The binder covers a surface of an actinomycete alpha/beta fold hydrolase where helices rich in aromatic side chains meet loops bearing charged ones. It is a 74-residue minibinder and makes most of its contacts through its first helix.

Target sequence: MSVGAGTVVAMDVRTVVVAGASLSVELSGRGTLPPLLLLHGGMGSTADFAELVPLLADDRRVICLDSRGHGRSTLGEVPLSYQRLERDALAVLDELGVARADVMGFSDGGIAGLRLAAHHLERVGTLFTIGSDWTLPEASRAFLSQVTPQWWRDRNQNGPYSEAAYIAKNPEPDFERLVRENVAMWIDDTNATGYPGEDIRKISAPIVMIRGADDRLSSHDLAVALQQKLPGSALHELPDAGHEVAASRPAAVAKIVRAVSRDQAHPV

Starting binder: MEERLKGLSIFEEMEVEFEEFEKIHDEMQEILRNAKNMTLEEKRAHFEHIKEKMKEYPDFQHVLERFREKLFSA

The predicted pose of the binder on its target:
Amino acid sequence: MSVGAGTVVAMDVRTVVVAGASLSVELSGRGTLPPLLLLHGGMGSTADFAELVPLLADDRRVICLDSRGHGRSTLGEVPLSYQRLERDALAVLDELGVARADVMGFSDGGIAGLRLAAHHLERVGTLFTIGSDWTLPEASRAFLSQVTPQWWRDRNQNGPYSEAAYIAKNPEPDFERLVRENVAMWIDDTNATGYPGEDIRKISAPIVMIRGADDRLSSHDLAVALQQKLPGSALHELPDAGHEVAASRPAAVAKIVRAVSRDQAHPV
Amino acid sequence: MEERLKGLSIFEEMEVEFEEFEKIHDEMQEILRNAKNMTLEEKRAHFEHIKEKMKEYPDFQHVLERFREKLFSA
């Protein structure tokens, strides 16, 4: 039990059962800012935010969700989709008794976050996206459609996205299924289960888009197109950074999040 | 195996490969936009040009085959 000033509250891990999957949720932090829900990228885990969380947890509760099939969460029988991730996030907030949260999503997590903000207006405060597309460009679909489990193994034999790292962490590993289901989700351009598309027009929450200026997977043009549709949104492009900007520039990302969160708490 | 990608993270590798792929994909779309105005001989020349570029990307041969189908059915 921590007792001194400046001691970070210990991380608590909970399991939430949603639609046949056991979802692992890491809870940390304390303070008066709204709770912050963190949604990681494809093939990732809560580890995507490992360097960022300590920079945010001293003035708010932080809720890190391992998406179904990822990290310590089981996959279950329901197919992976951005709709499923959206519904899982909502169910986790419900189980935790969190009526409204700020949300930050990296890549796939931000796409699910956009869906959550568009379809559950009262549940999302500020939405932060990091390298997340609101629609699927044809070149992206063509490129991603060729990714296979072996393609992934060949390019990631070590490190946090490797098959070995996944198997070491996951309670019911099925790497080939996880890759195939992620790819199916990435190329799903239907509105019902896929990218939010024009549903972004339903969003009333403040949207803060963060991208590395050199992110080749999530383009400047798509971010600007979202701004044109939602003029109140903000776009921050960090120089000399690619897709993994939350990991490569965690202090810069945290600075943006803290500044925006402080403004929302004192809006006048 | 692509030696120039050695030591990159998976997303850095994806960024490099996507950027290269996107240039070829854009060229394919431009060729397809003009395909109905091409002779069979012109279509064959364009296909061989794209096929040569795609030799370095064996994982994407399904994209090449779809391009072939669209080009010669226009």

All structures and binding effects here are computed predictions, not experimental findings. Each mutant is compared with the parent sequence, meaning the best design up to that point. Swaps are always in the binder.

## Mutant 1: M14V

The M14V variant is predicted to bind the target less well than the parent sequence. Met14, on helix 1, reaches the target's Trp151, Trp152 and Leu217, whereas valine touches only Trp151. The hydrogen bond from binder Ser9 to target Glu244 also goes. Valine is probably too short to span this hydrophobic patch, and Met14 stays.

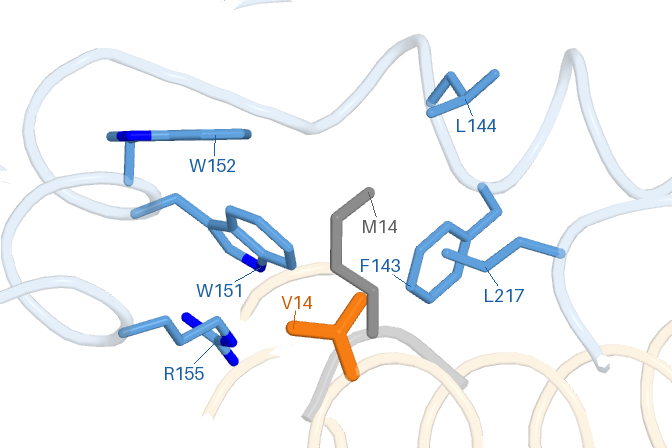
M14V beside target Trp151, Trp152 and Leu217, with the old side chain gray, the new one orange and target residues blue. Throughout, dashed lines are the polar contacts of just the one model drawn; a bond that most other predictions lack is treated as absent in the text.

## Mutant 2: I10Y and E17S

The model says I10Y with E17S greatly weakens the interface. In the parent sequence, Ile10 nestles among the target's Trp152, Arg155, Asn156 and Tyr161, while Glu17 lies against target Phe143 and forms a salt bridge with Arg155. The mutant cannot be placed reliably and is dropped. Tyrosine may be too bulky or serine too small, but the effects cannot be separated.

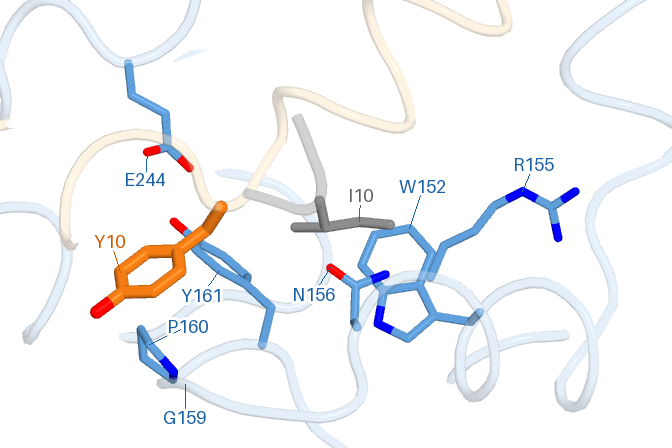
I10Y among target Trp152, Arg155, Asn156 and Tyr161.

## Mutant 3: M14R

Placed in the parent sequence, M14R shifts predicted binding sharply for the worse. No dependable binding arrangement emerges, so there are no new contacts to inspect. A charge is probably costly among the target's Trp151, Trp152 and Leu217. Together with valine, this suggests that position 14 needs both reach and nonpolar character.

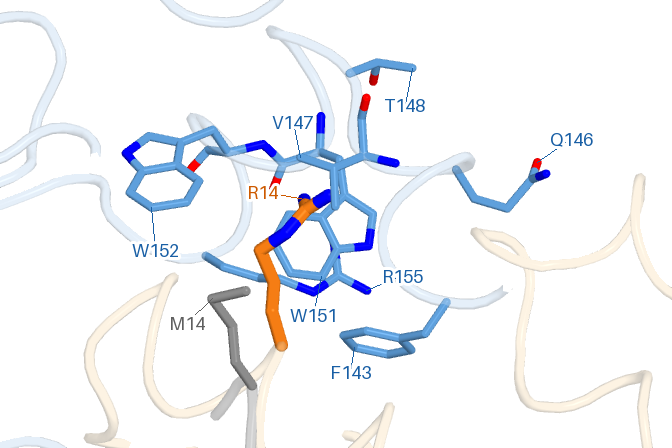
M14R, overlaid on the parent sequence's pose, near target Phe143, Trp151, Trp152 and Arg155.

## Mutant 4: H25Q

The H25Q variant is a poorer predicted binder than the parent sequence. His25, farther along helix 1, rests on the target's Ala139, while glutamine only grazes Ala139 and Ala142. A flat ring may cover this surface better than a flexible amide, and histidine stays.

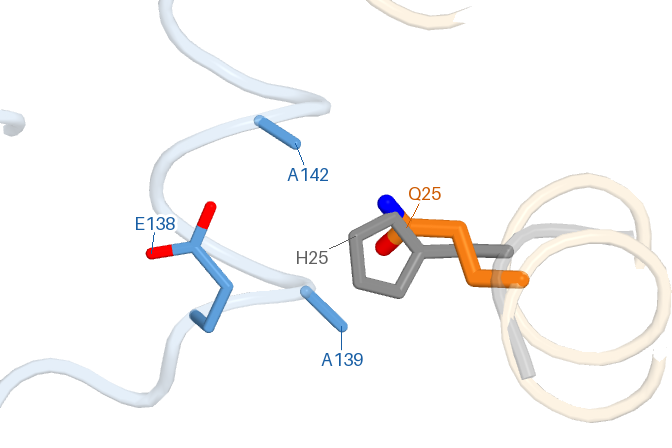
H25Q opposite target Glu138, Ala139 and Ala142.

## Mutant 5: E17M

According to the model, E17M strengthens the interface. Methionine gives up the salt bridge to target Arg155, but keeps the contact with Phe143 and adds Trp151. Nearby, binder Ile10 gains target Trp151 and binder Phe11 gains target Trp152. Nonpolar packing on these rings appears to be worth more than the ion pair, which must compete with water. E17M joins the parent sequence.

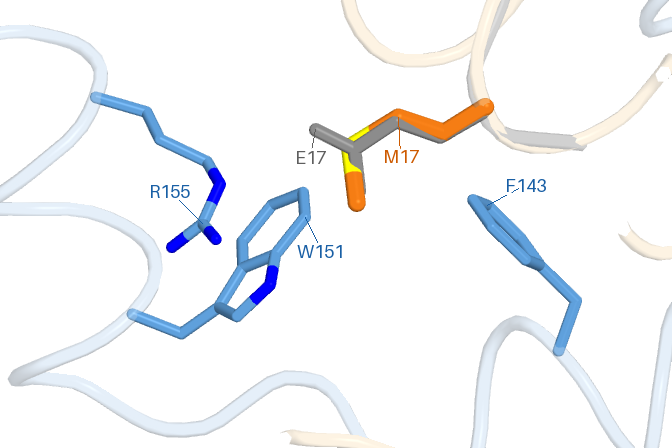
E17M with target Phe143, Trp151 and Arg155.

## Mutant 6: F11L and E22Y

Introducing F11L and E22Y moves predicted binding in an unfavorable direction. Binder Phe11 sits against the target's Trp152, Tyr161, His243 and Glu244. Leucine loses Trp152 and His243, though it picks up target Phe106. Binder Tyr22 settles on target Ala139, which glutamate only brushed. The lost ring is a plausible cause, but neither swap is tested alone, and neither is kept.

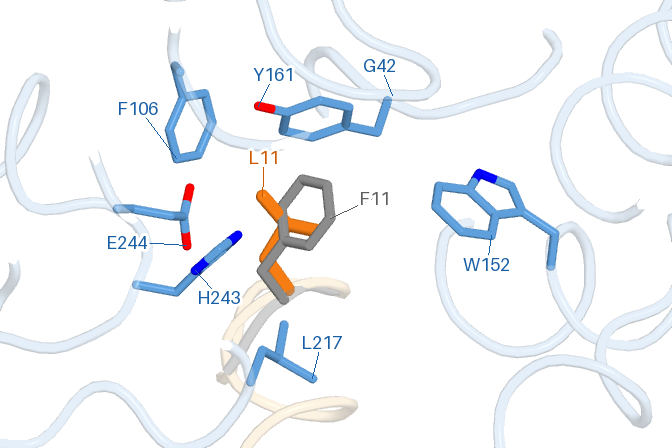
F11L among target Phe106, Trp152, Tyr161, His243 and Glu244.

## Mutant 7: F11D and R66F

The variant carrying F11D and R66F is computed to be a far worse binder than the parent sequence. Asp11 loses the target's Trp152, Tyr161 and His243 and puts a negative charge beside Glu244. Binder position 66, on helix 3, makes no lasting target contact in either form. Lost packing and repulsion could explain the result, although an effect of R66F on the fold is not excluded.

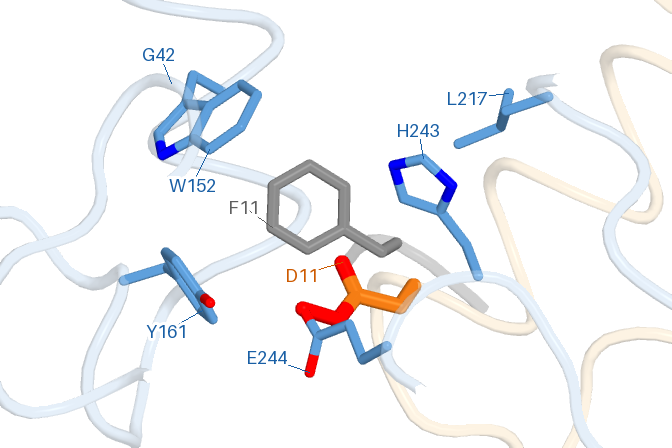
F11D near target Trp152, Tyr161, His243 and Glu244.

## Mutant 8: F60Y

The model has F60Y weakening the interface. Either ring at this binder loop position lies against the target's Phe143 and Gln146. With tyrosine, however, binder Asp59 no longer packs against target Trp151, nor binder Val63 against Gln146. Accommodating the hydroxyl may nudge these neighbors out of place.

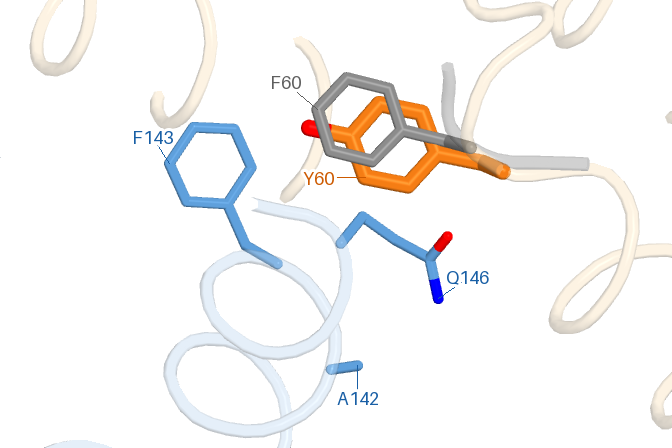
F60Y beside target Ala142, Phe143 and Gln146.

## Mutant 9: M17R

M17R, put into the parent sequence, lowers predicted binding. Arginine still touches the target's Phe143, but loses Trp151 and brings a positive charge close to Arg155. Methionine thus outranks both charged alternatives, which suggests that this site favors nonpolar packing.

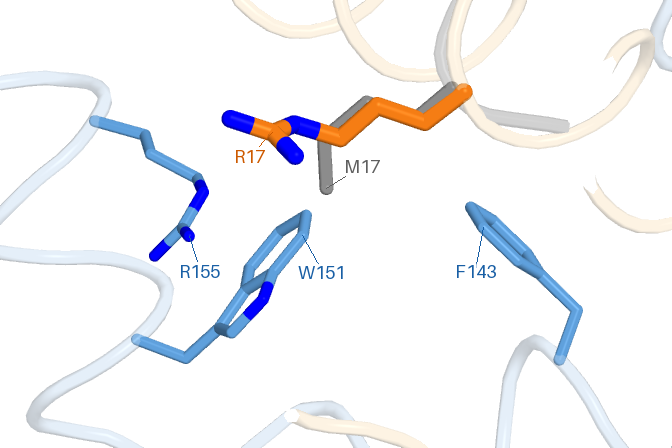
M17R with target Phe143, Trp151 and Arg155.

## Mutant 10: F11W

The F11W variant is predicted to bind about as well as the parent sequence. Tryptophan meets the same target residues as phenylalanine: Trp152, Tyr161, His243 and Glu244. The site seems to accept a larger aromatic group without rewarding it, so Phe11 stays.

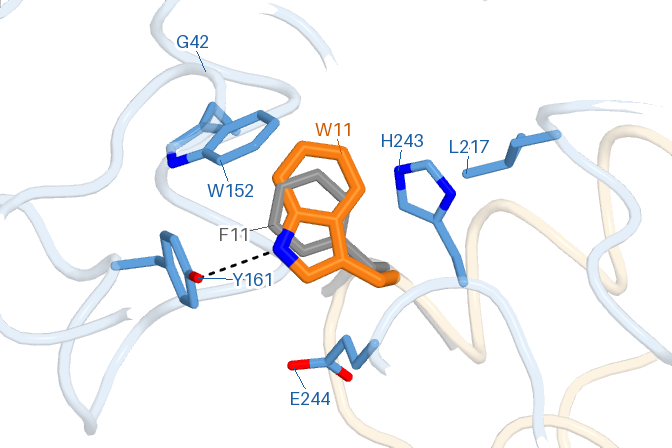
F11W among target Trp152, Tyr161, His243 and Glu244.

## Mutant 11: I10M

In the model, I10M weakens the interface. Methionine retains the target's Trp152, Asn156 and Tyr161 but lets go of Trp151 and Arg155, and binder Phe11 slips off Trp152. Both side chains are hydrophobic, so the difference probably lies in isoleucine's compact, branched shape.

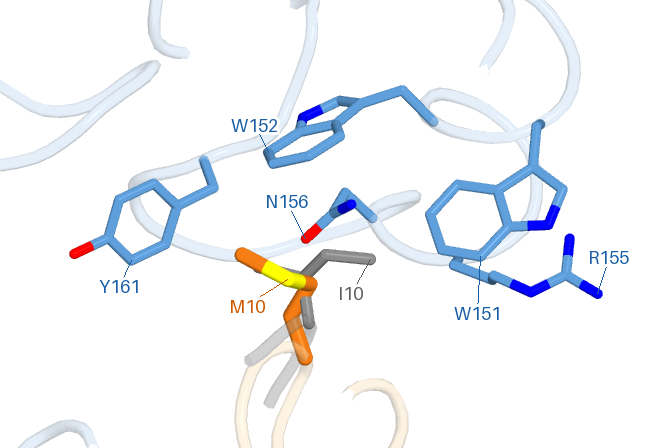
I10M beside target Trp151, Trp152, Arg155, Asn156 and Tyr161.

## Mutant 12: H25Y

Placing H25Y in the parent sequence leaves predicted binding about where it was. His25 now contacts the target's Glu138 and Ala139. Tyrosine extends this to Ala142, while binder Val63 loses target Gln146. Given the glutamine result, either ring appears adequate here, and histidine is retained.

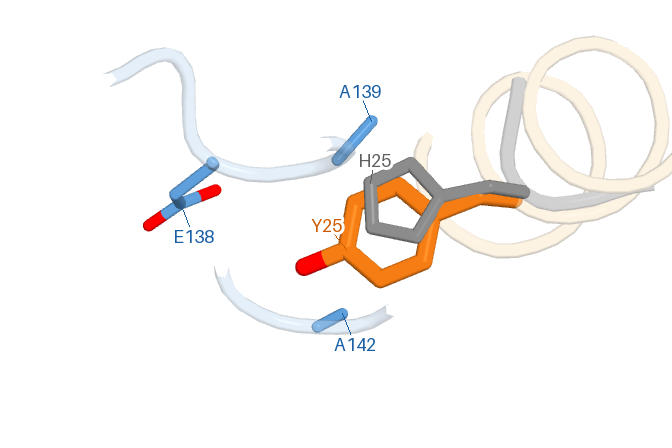
H25Y opposite target Glu138, Ala139 and Ala142.

## Mutant 13: I10F and V63K

With I10F and V63K, the mutant is a worse predicted binder than the parent sequence. Phe10 loses target Tyr161, and its neighbors Phe11 and Met14 lose target Trp152 and Trp151, respectively. On helix 3, Lys63 only skims target Ala142 and Gln146, where valine packed against Gln146. Crowding at position 10 and looser packing at 63 could both contribute, and neither swap is kept.

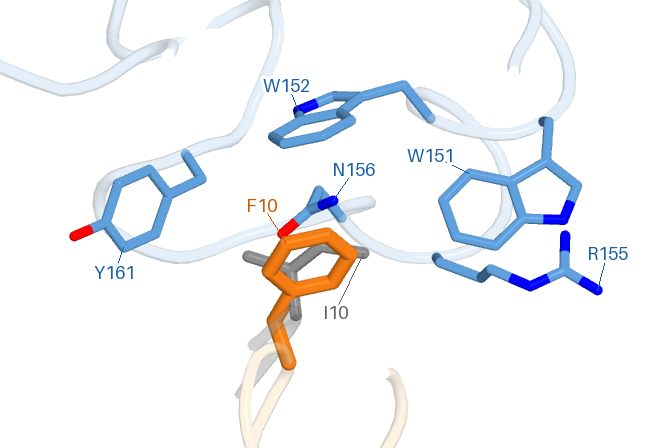
I10F among target Trp151, Trp152, Arg155, Asn156 and Tyr161.

## Mutant 14: F11A and F21Y

The model finds that F11A with F21Y severely weakens the interface. Ala11 touches the target's His243 and Glu244 but falls short of Trp152 and Tyr161. Tyr21 keeps phenylalanine's contacts with target Ala142 and Phe143, although binder Met14 loses Phe143. A gap left at position 11 would fit the earlier mutants, but the new hydroxyl may share the blame.

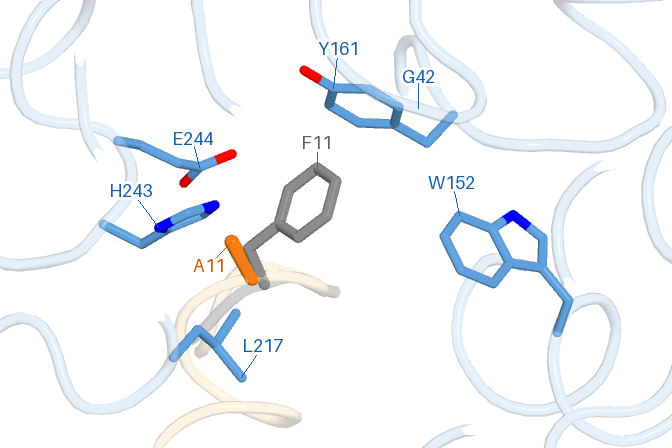
F11A near target Trp152, Tyr161, His243 and Glu244.

## Mutant 15: E13Q

E13Q, added to the parent sequence, shifts predicted binding favorably. Glu13 leans on target Arg155 without forming a salt bridge, whereas glutamine hydrogen-bonds to that residue's backbone. An amide can donate a hydrogen bond and a carboxylate cannot, which may explain the gain. Binder Glu2 also pairs with Arg155, while binder Asp59 loses its hydrogen bond to target Trp151. E13Q is carried forward.

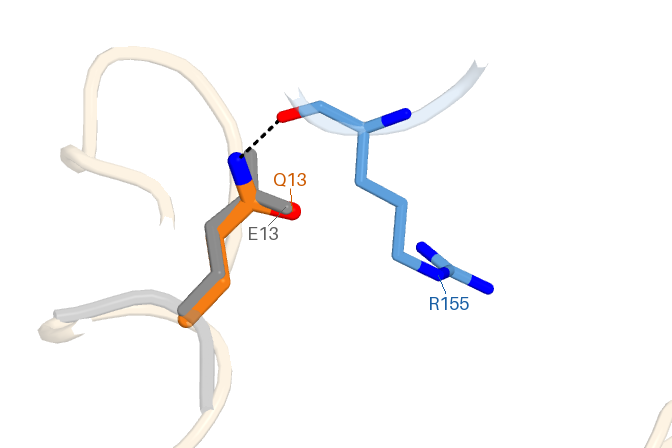
E13Q beside target Arg155.

## Mutant 16: Y57F and F60L

The variant with Y57F and F60L is predicted to bind better than the parent sequence. Both swaps lie in a binder loop. Position 57 has no persistent target contact before or after, and Leu60 keeps the target's Phe143 and Gln146. Binder His62 gains a hydrogen bond to target Ser145, while the binder's Glu2 salt bridge and Val63 contact disappear. The loop may settle differently, but the contacts do not show which swap helps. Both are kept.

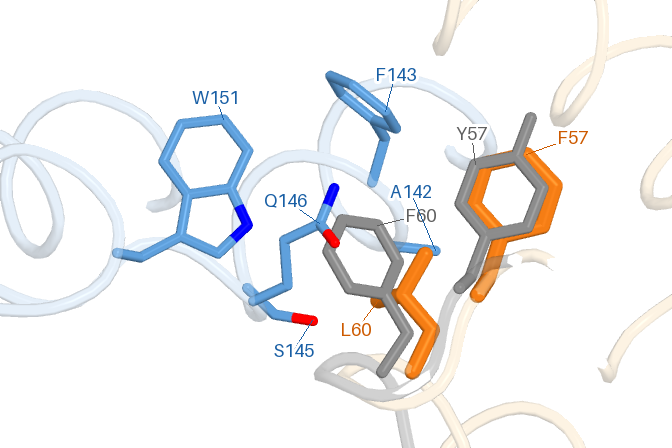
F60L and Y57F with target Phe143, Ser145, Gln146 and Trp151.

## What the target asks of a binder

The best design combines E13Q, E17M, Y57F and F60L. It is predicted to bind far better than the start, with a confidently modelled interface.

Final binder: MEERLKGLSIFEQMEVMFEEFEKIHDEMQEILRNAKNMTLEEKRAHFEHIKEKMKEFPDLQHVLERFREKLFSA

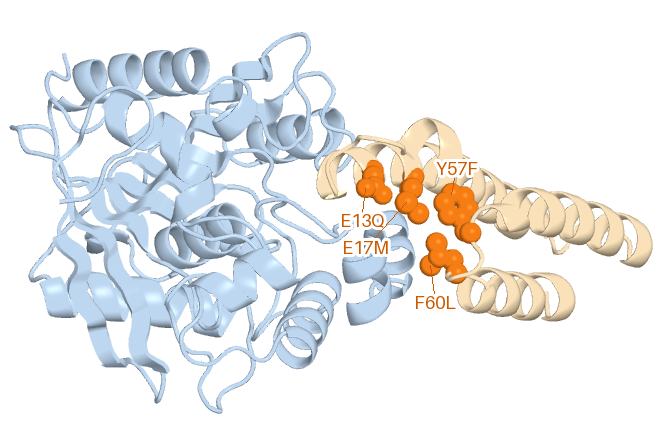
The final complex, with the target pale blue, the binder pale orange and side chains that differ from the start as orange spheres.

The predictions favor a hydrophobic face on helix 1 laid across the target's Phe143, Trp151, Trp152 and Tyr161. That means branched isoleucine at binder position 10, phenylalanine or tryptophan at 11, and long, nonpolar methionines at 14 and 17. Binder Phe18 and Phe21 continue this face, and Glu15 and Glu19 engage target Arg216, though none of these is varied alone. Toward the edges, the model prefers glutamine at 13, a ring at 25, and leucine at 60 together with phenylalanine at 57.

The predictions argue against charge at positions 14 and 17, a shortened side chain at 14, and tyrosine at 60. Bulky rings at 10 and small or acidic residues at 11 also look best avoided, although that evidence comes from paired swaps.